Side-chain replacements in a nanobody against a Wbl-type protein

The surface this nanobody covers is mostly loop, edged by helix, with acidic side chains lying among aromatic and aliphatic ones. It belongs to the target, a 4Fe-4S Wbl-type domain-containing protein from Intrasporangiaceae. Every structure and binding effect described here comes from computation, with nothing measured.

Target sequence: MGIGIDEFLEKRVRDDERLGREALAKMPTEDSRLLEASDGRVSATGWRILRDAALKREMIFSHDDYLELPADGRPPVVECVTCRELYPCQSLRIAVAVYADHPTYNPAWRPFEPDTRAD

Starting nanobody: QVQLQESGGGLVQAGGSLRLSCAASGTSFSSHQTGWYRQAPGKEREFVATISRYGRTNYADSVKGRFTISRDNAKNTVYLQMNSLKPEDTAVYYCAVRLDKYSADLYWGQGTQVTVSS

This is the structural model for those sequences.
């Protein structure tokens, strides 16, 4: 059994965070001042990478696996704590799919198509 | 191989507080969803609180605002702080851990009795 979907995403996020920090660290001092004065045109690479990574970390935390025992004897299932869908939920699957070309990506994590849900 | 030991139960008057502890061997709480469940006489076991590997907590509606789950990873121990106790909180309290994030299987402790008198 390979790594879990959340562990995979966390590893990819760590890689991106390193890239974002490296991009910011390579900016000259003059570019740092320009960044403050004209944000969005000069700083997009490093700051965008870090902000996107922060979003993905929030996706891991907010769409975590969750189990509670149903009071009425229904079979317990592992669900996303937020979506109440079977874990891993569609939102987490979508976030992870941006890394689908990574060699350790598991194809079973592919997002559901709109028409694959059972009624 | 996985063993969970609850402690801290006892008799307390309504309005009082207790703190339950659950120590684990054979696994690490830092890597798994862990929770507290309870069973009153003649009733089915019910969910009380969980804490995820990332620290997200969830509570049954009946205990929100009164109970707090927490984890000490260094001691491999999970706690349930129970405040403003009511007679309806009387039950055997169980700690449980879920070892496989894709499975609903729980590994249970032996339970500790909590009795809240009027």
């Amino acid at each position: 059994m390979g790594i879990g979907i959340d562990e995979f995403l966390e590893k990819r996020v760590r890689d991106d965070e390193r890239l974002g920090r490296e991009a910011l660290a390579k900016m000259p001092t003059e570019d740092s001042r320009l960044l403050e004065a004209s944000d969005g045109r000069v700083s997009a690479t490093g700051w965008r990478i870090l902000r996107d990574a922060a979003l993905k970390r929030e996706m891991i935390f907010s769409h975590d696996d969750y189990l509670e025992l149903p009071a009425d004897g229904r079979p317990p299932v592992v669900e996303c704590v937020t979506c109440r869908e079977l874990y891993p939920c569609q939102s987490l699957r979508i976030a992870v799919a941006v890394y689908a070309d990574h060699p350790t990506y598991n194809p079973a994590w592919r997002p559901f198509e709109p028409d694959t849900r059972a009624d | 191989q996985v063993q969970l030991q609850e402690s801290g139960g006892g008799l307390v008057q309504a309005g009082g507080s207790l703190r339950l502890s659950c120590a684990a061997s054979g696994t690490s709480f830092s890597s798994h969803q862990t929770g507290w469940y309870r069973q009153a006489p003649g009733k089915e076991r019910e969910f009380v609180a969980t804490i995820s590997r990332y620290g997200r907590t969830n509570y049954a509606d009946s205990v929100k605002g009164r109970f707090t789950i927490s984890r000490d990873n260094a001691k491999n121990t999970v706690y349930l702080q129970m405040n403003s106790l009511k007679p309806e909180d009387t039950a055997v309290y169980y700690c449980a851990v879920r070892l496989d994030k894709y499975s609903a299987d729980l590994y249970w402790g032996q339970g500790t009795q909590v009795t809240v008198s009027s």

Numbering runs sequentially along each chain, without an antibody scheme. Replacements are always in the binder, and each mutant is built on and compared with the current lead, initially the starting nanobody.

The first mutant has leucine in place of Ser52, in CDR2, and is predicted to bind better than the starting design. Serine hydrogen-bonds to target Asp64, whereas leucine packs against Asp64, Tyr66 and Val81. Covering the nonpolar tyrosine ring and valine probably repays the lost bond, and the backbone of binder Arg53 now bonds to Asp64. This mutant becomes the current lead.

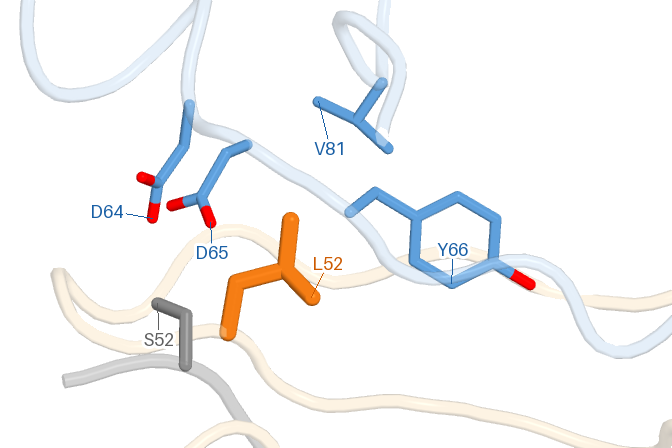
Leucine (orange) in place of Ser52 (gray), with target Asp64, Asp65, Tyr66 and Val81 (blue). Only one of the repeated predictions is pictured each time, with dashes for its possible hydrogen bonds; the text goes by what most predictions agree on, which may be fewer bonds.

Next come tyrosine in place of Thr50 and asparagine in place of Tyr54, both in CDR2. The predicted outcome is a large loss of affinity. In the lead, Thr50 rests on target Tyr66, while Tyr54 hydrogen-bonds to Asp6 and lies against Ile60, Phe61 and Asp64. The mutant has no reliable pose, so added bulk and a lost ring are only suspects.

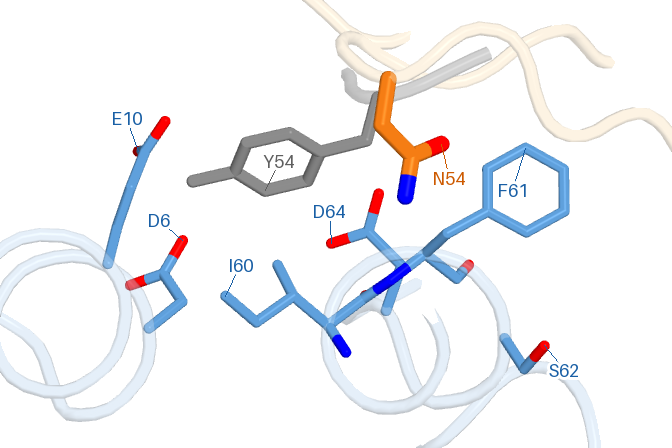
Asparagine in place of Tyr54, overlaid on the earlier pose, near target Asp6, Ile60, Phe61 and Asp64.

With serine in place of Arg56 in CDR2 and methionine in place of Lys101 in CDR3, the binder is likely much looser. Arg56 packs on target Phe61 and Val81 and hydrogen-bonds to Thr82 and the Ser62 backbone; Lys101 forms a salt bridge with Asp6. No dependable pose emerges, plausibly because positive charge is withdrawn from an acidic surface.

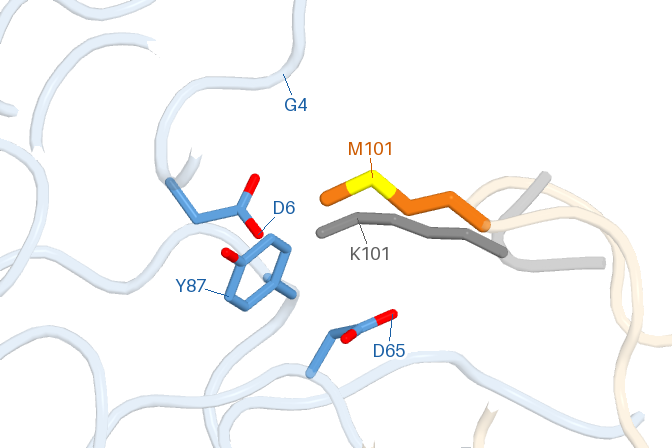
Methionine in place of Lys101, near target Asp6, Asp65 and Tyr87.

Asparagine in place of Leu52, on its own, leaves predicted affinity severely compromised. The model cannot place this binder with confidence. Asparagine resembles leucine in size, but its amide probably suits target Tyr66 and Val81 poorly. Serine is polar too and allows a pose, so the difficulty may be burying a larger polar group.

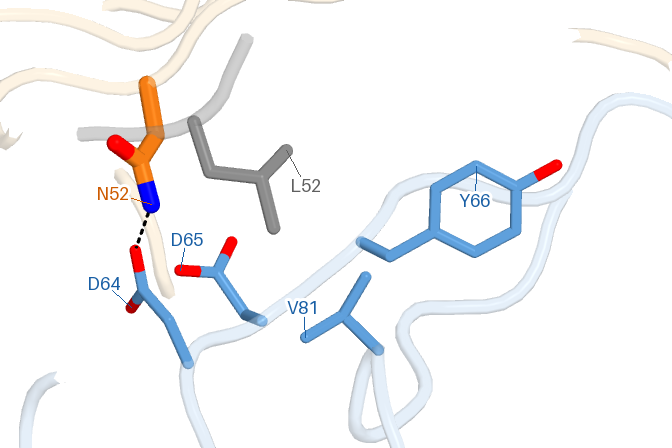
Asparagine in place of Leu52, near target Asp64, Tyr66 and Val81.

Given glutamate in place of Leu52 and alanine in place of Tyr54, binding probably deteriorates sharply. The pose is again uncertain. Glutamate would bring negative charge beside target Asp64, and alanine cannot cover Ile60 and Phe61 as a ring does. Either could be responsible.

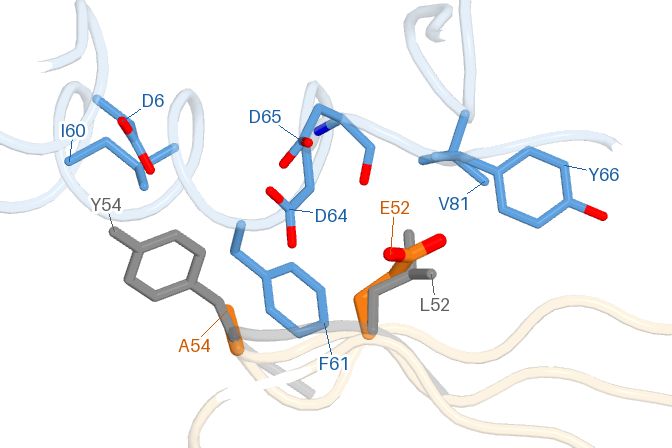
Glutamate and alanine in place of Leu52 and Tyr54, overlaid on the earlier pose, near target Phe61, Asp64 and Tyr66.

Next to the current lead, a mutant with glutamine in place of Tyr102, in CDR3, is predicted to bind about equally well. In this lead the tyrosine only grazes target Gly2, Ile3 and Gly4, and glutamine makes no lasting contact, so there is apparently little to lose. Tyr102 stays.

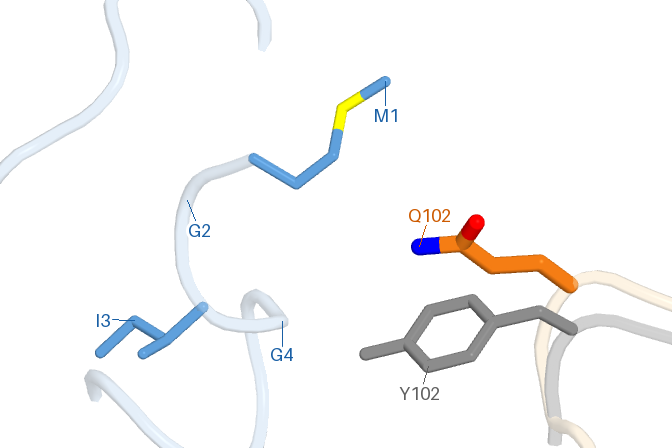
Glutamine in place of Tyr102, near target Gly2, Ile3 and Gly4.

For phenylalanine in place of Tyr54 with valine in place of Arg56, the prediction is a loss of affinity. Phenylalanine keeps the packing on target Ile60, Phe61 and Asp64 but has no hydroxyl for Asp6. Valine reaches only Val81, giving up arginine's hold on Phe61, Ser62 and Thr82. A new salt bridge from binder Arg53 to Asp64 seems insufficient compensation.

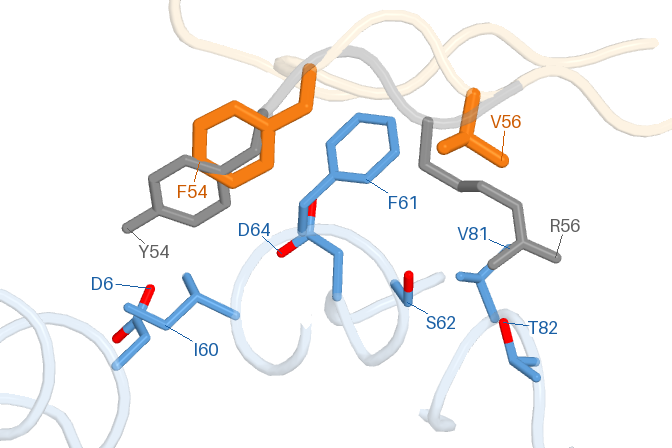
Phenylalanine and valine in place of Tyr54 and Arg56, near target Asp6, Phe61, Val81 and Thr82.

Phenylalanine in place of Leu52, together with leucine in place of Arg56, likely makes a far looser binder. No trustworthy pose is found. The ring may be too large for the space between target Asp64, Tyr66 and Val81, while leucine cannot supply arginine's hydrogen bonds.

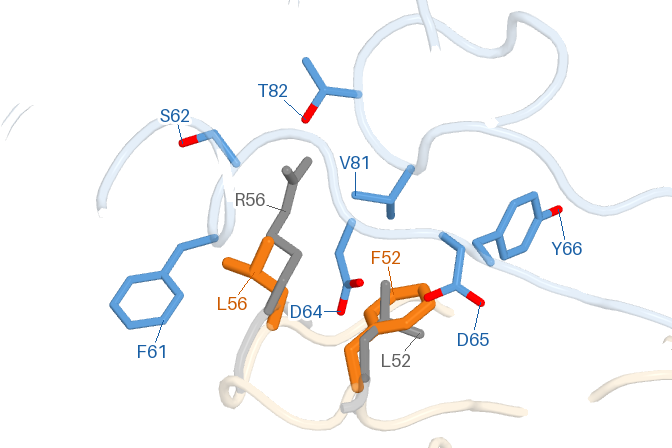
Phenylalanine and leucine in place of Leu52 and Arg56, near target Ser62, Tyr66, Val81 and Thr82.

With arginine in place of Leu52 and aspartate in place of its CDR2 neighbour Arg53, expected affinity is badly compromised. Both original residues touch target Asp64, Arg53 through its backbone. Without a credible pose, we can only infer that arginine fits leucine's niche poorly, or that the acidic surface repels aspartate.

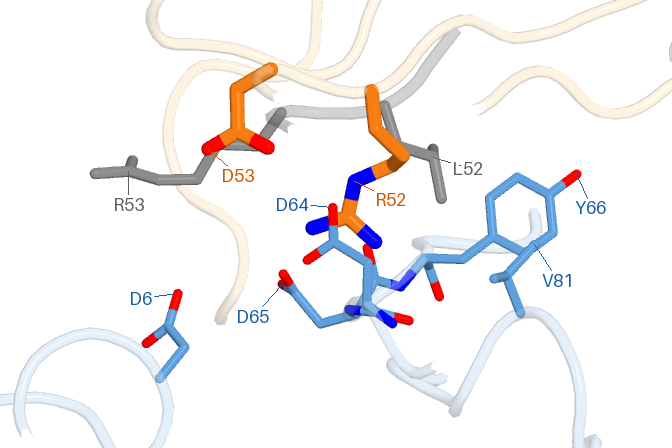
Arginine and aspartate in place of Leu52 and Arg53, overlaid on the earlier pose, near target Asp6, Asp64 and Tyr66.

When the binder has tyrosine in place of Gln33 in CDR1 and alanine in place of Tyr102, binding probably deteriorates greatly. Gln33 packs on target Leu67 and hydrogen-bonds to its backbone, and the mutant has no convincing pose. Since position 102 tolerates glutamine, suspicion falls on the bulky ring at 33, though this pair cannot prove it.

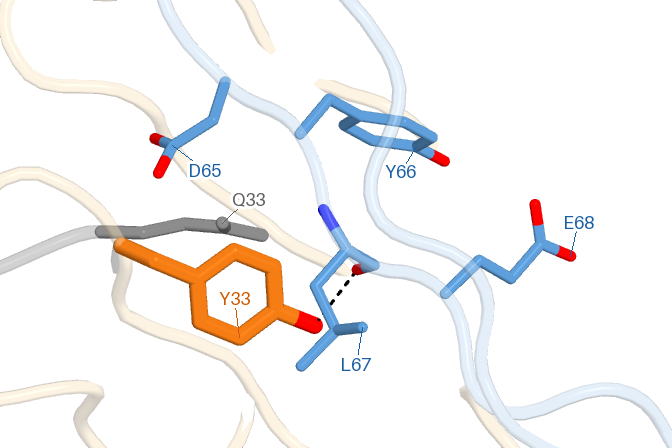
Tyrosine in place of Gln33, near target Tyr66, Leu67 and Glu68.

A mutant with proline in place of Ala104 and phenylalanine in place of Leu106, both in CDR3, is predicted to bind better than the current lead. Alanine packs on target Leu67 and Pro76, which proline only brushes. Phenylalanine keeps leucine's partners, Leu67 and Leu69. In the binder's framework, Tyr37 gains a hydrogen bond to the Leu69 backbone and Phe47 packs on Glu68. A broader nonpolar face or a stiffer loop could explain the gain, and both replacements carry forward.

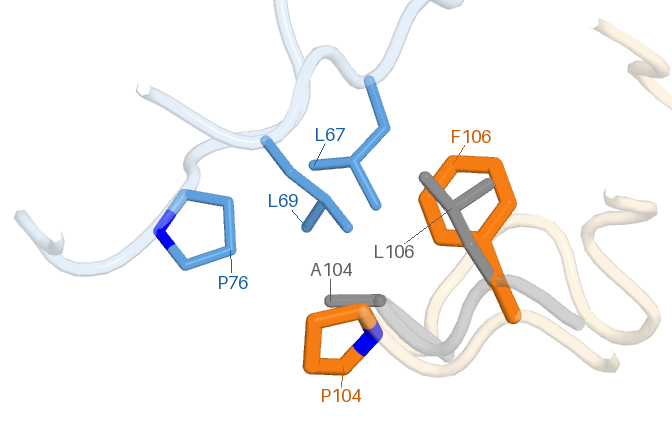
Proline and phenylalanine in place of Ala104 and Leu106, near target Leu67, Leu69 and Pro76.

Asparagine in place of Tyr54 now comes with valine in place of Arg98, in CDR3. The predicted outcome is reduced affinity. Asparagine packs on target Phe61 and bonds to its backbone but abandons Asp6, Ile60 and Asp64. Valine retains arginine's contact with Leu67 without its salt bridge to Asp65. The pose shifts, and the newly gained framework contacts disappear.

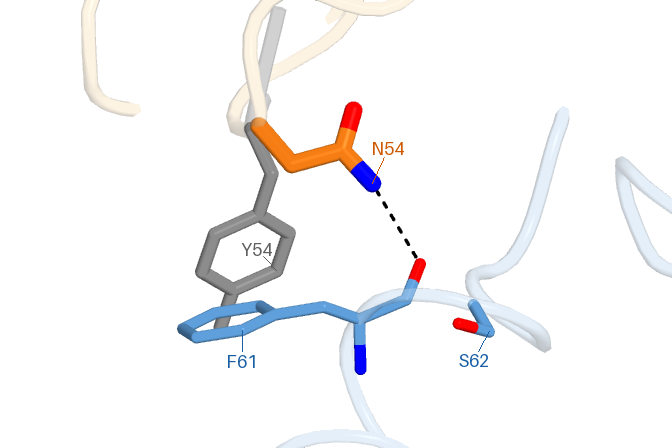
Asparagine in place of Tyr54, with the old binder overlaid on the new pose, near target Phe61 and Ser62.

With glutamine in place of Leu52 and lysine in place of Arg98, the binder is likely far looser. Its pose cannot be settled. Lysine keeps the charge that pairs with target Asp65, so the likelier cause is another amide facing Tyr66 and Val81, echoing the asparagine mutant at 52.

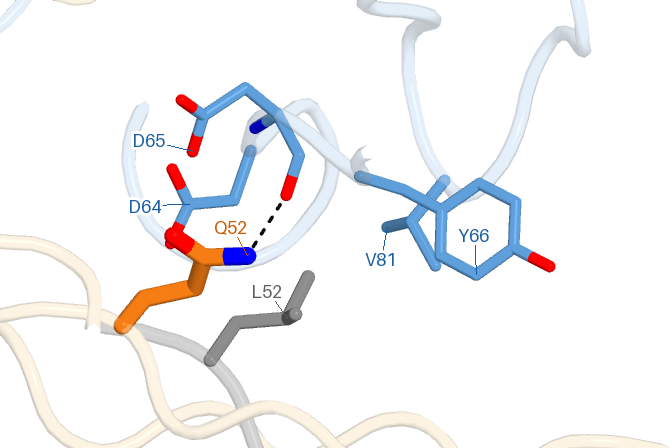
Glutamine in place of Leu52, near target Asp64, Tyr66 and Val81.

Tyrosine in place of Thr50 with isoleucine in place of Arg98 leaves predicted affinity compromised. Tyrosine packs on target Tyr66 as threonine does, but binder Asn58 loses its hydrogen bond there, and Tyr37 and Phe47 lose their recent gains. Isoleucine touches Leu67 yet, like valine, offers Asp65 no polar partner, which may contribute.

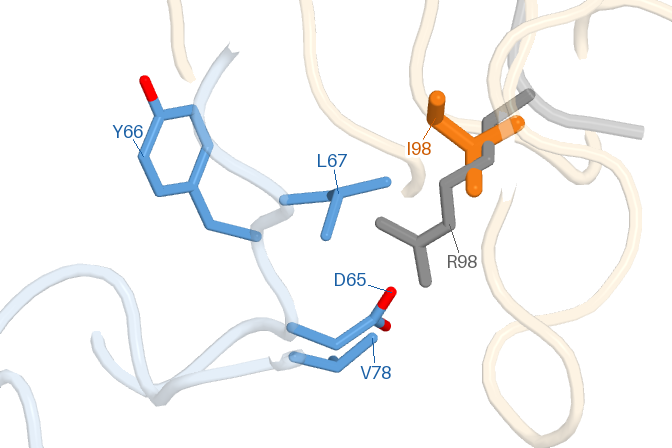
Isoleucine in place of Arg98, near target Asp65, Leu67 and Val78.

With phenylalanine in place of Tyr54 and histidine in place of Arg98, binding probably improves. Phenylalanine gives up the hydrogen bond to target Asp6 but packs on Ile60, Phe61 and Asp64. Histidine trades the Asp65 salt bridge for a hydrogen bond and packs on Val78 as well as Leu67. Binder Lys101 also gains a salt bridge to Asp64. Neither replacement is tested alone, so the credit stays with the pair, which becomes the current lead.

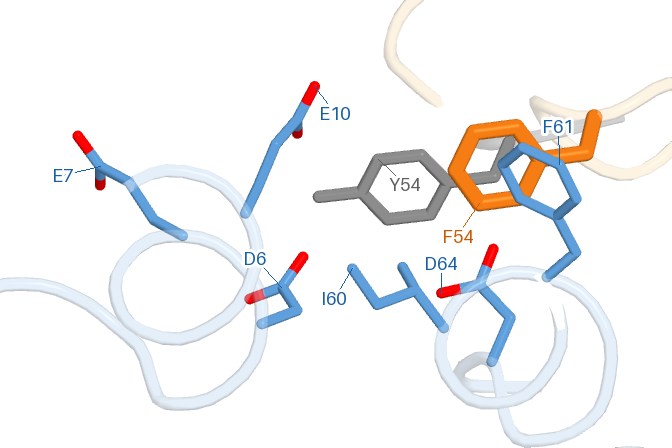
Phenylalanine in place of Tyr54, near target Asp6, Ile60, Phe61 and Asp64.

Against that lead, phenylalanine in place of Gln33 with leucine in place of Lys101 is predicted to bind far worse. No reliable pose results. Phenylalanine cannot reproduce glutamine's bond to the target's Leu67 backbone, and leucine cannot match lysine's salt bridges to Asp6, Asp64 and Asp65. Either loss could matter.

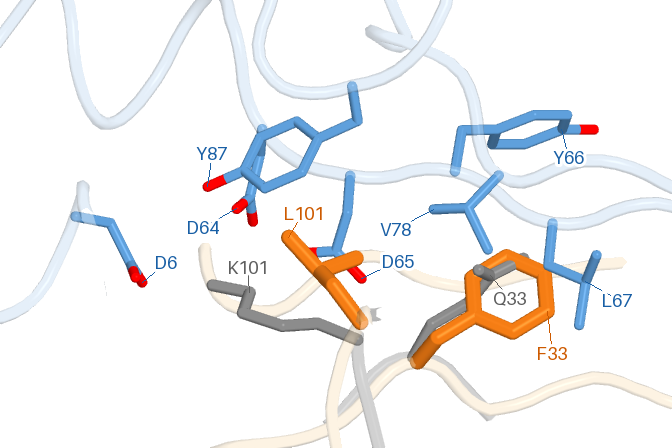
Phenylalanine and leucine in place of Gln33 and Lys101, overlaid on the earlier pose, near target Asp6, Asp64, Asp65 and Leu67.

The best design overall carries Leu52, Phe54, His98, Pro104 and Phe106. It has a confidently modelled interface and is predicted to bind far better than the starting nanobody.

Final nanobody: QVQLQESGGGLVQAGGSLRLSCAASGTSFSSHQTGWYRQAPGKEREFVATILRFGRTNYADSVKGRFTISRDNAKNTVYLQMNSLKPEDTAVYYCAVHLDKYSPDFYWGQGTQVTVSS

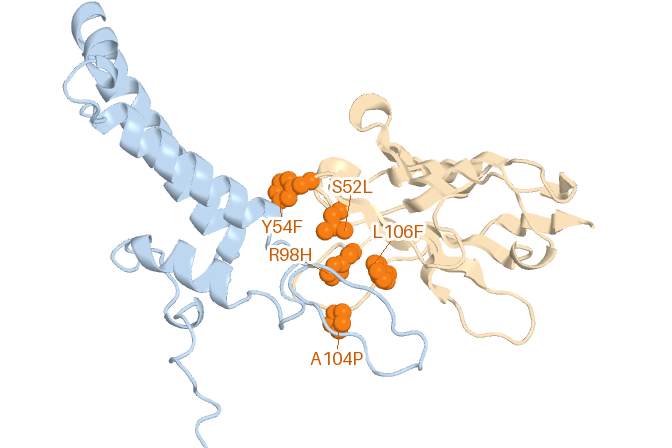
The final complex, with the target pale blue, the binder pale orange and side chains that differ from the start as orange spheres.

For this target, the predictions favor nonpolar packing bordered by partners for its acidic residues. The clearest preference is leucine at binder position 52, against target Tyr66 and Val81. The favored design also has an aromatic ring at 54 over Ile60 and Phe61, a residue at 98 that bonds to Asp65 while packing on Leu67, and Pro104 with Phe106 along Pro76, Leu67 and Leu69. It keeps Arg53 and Lys101 facing the aspartates, Arg56 reaching Thr82, and Gln33 bonded to the Leu67 backbone. Position 102 appears more forgiving.

The predictions disfavor amides, charges or a large ring at 52, aromatics at 33 or 50, small side chains at 54, acid at 53, purely aliphatic residues at 98, and loss of positive charge at 56 or 101. Apart from asparagine at 52, these cautions rest on paired replacements and are correspondingly less certain.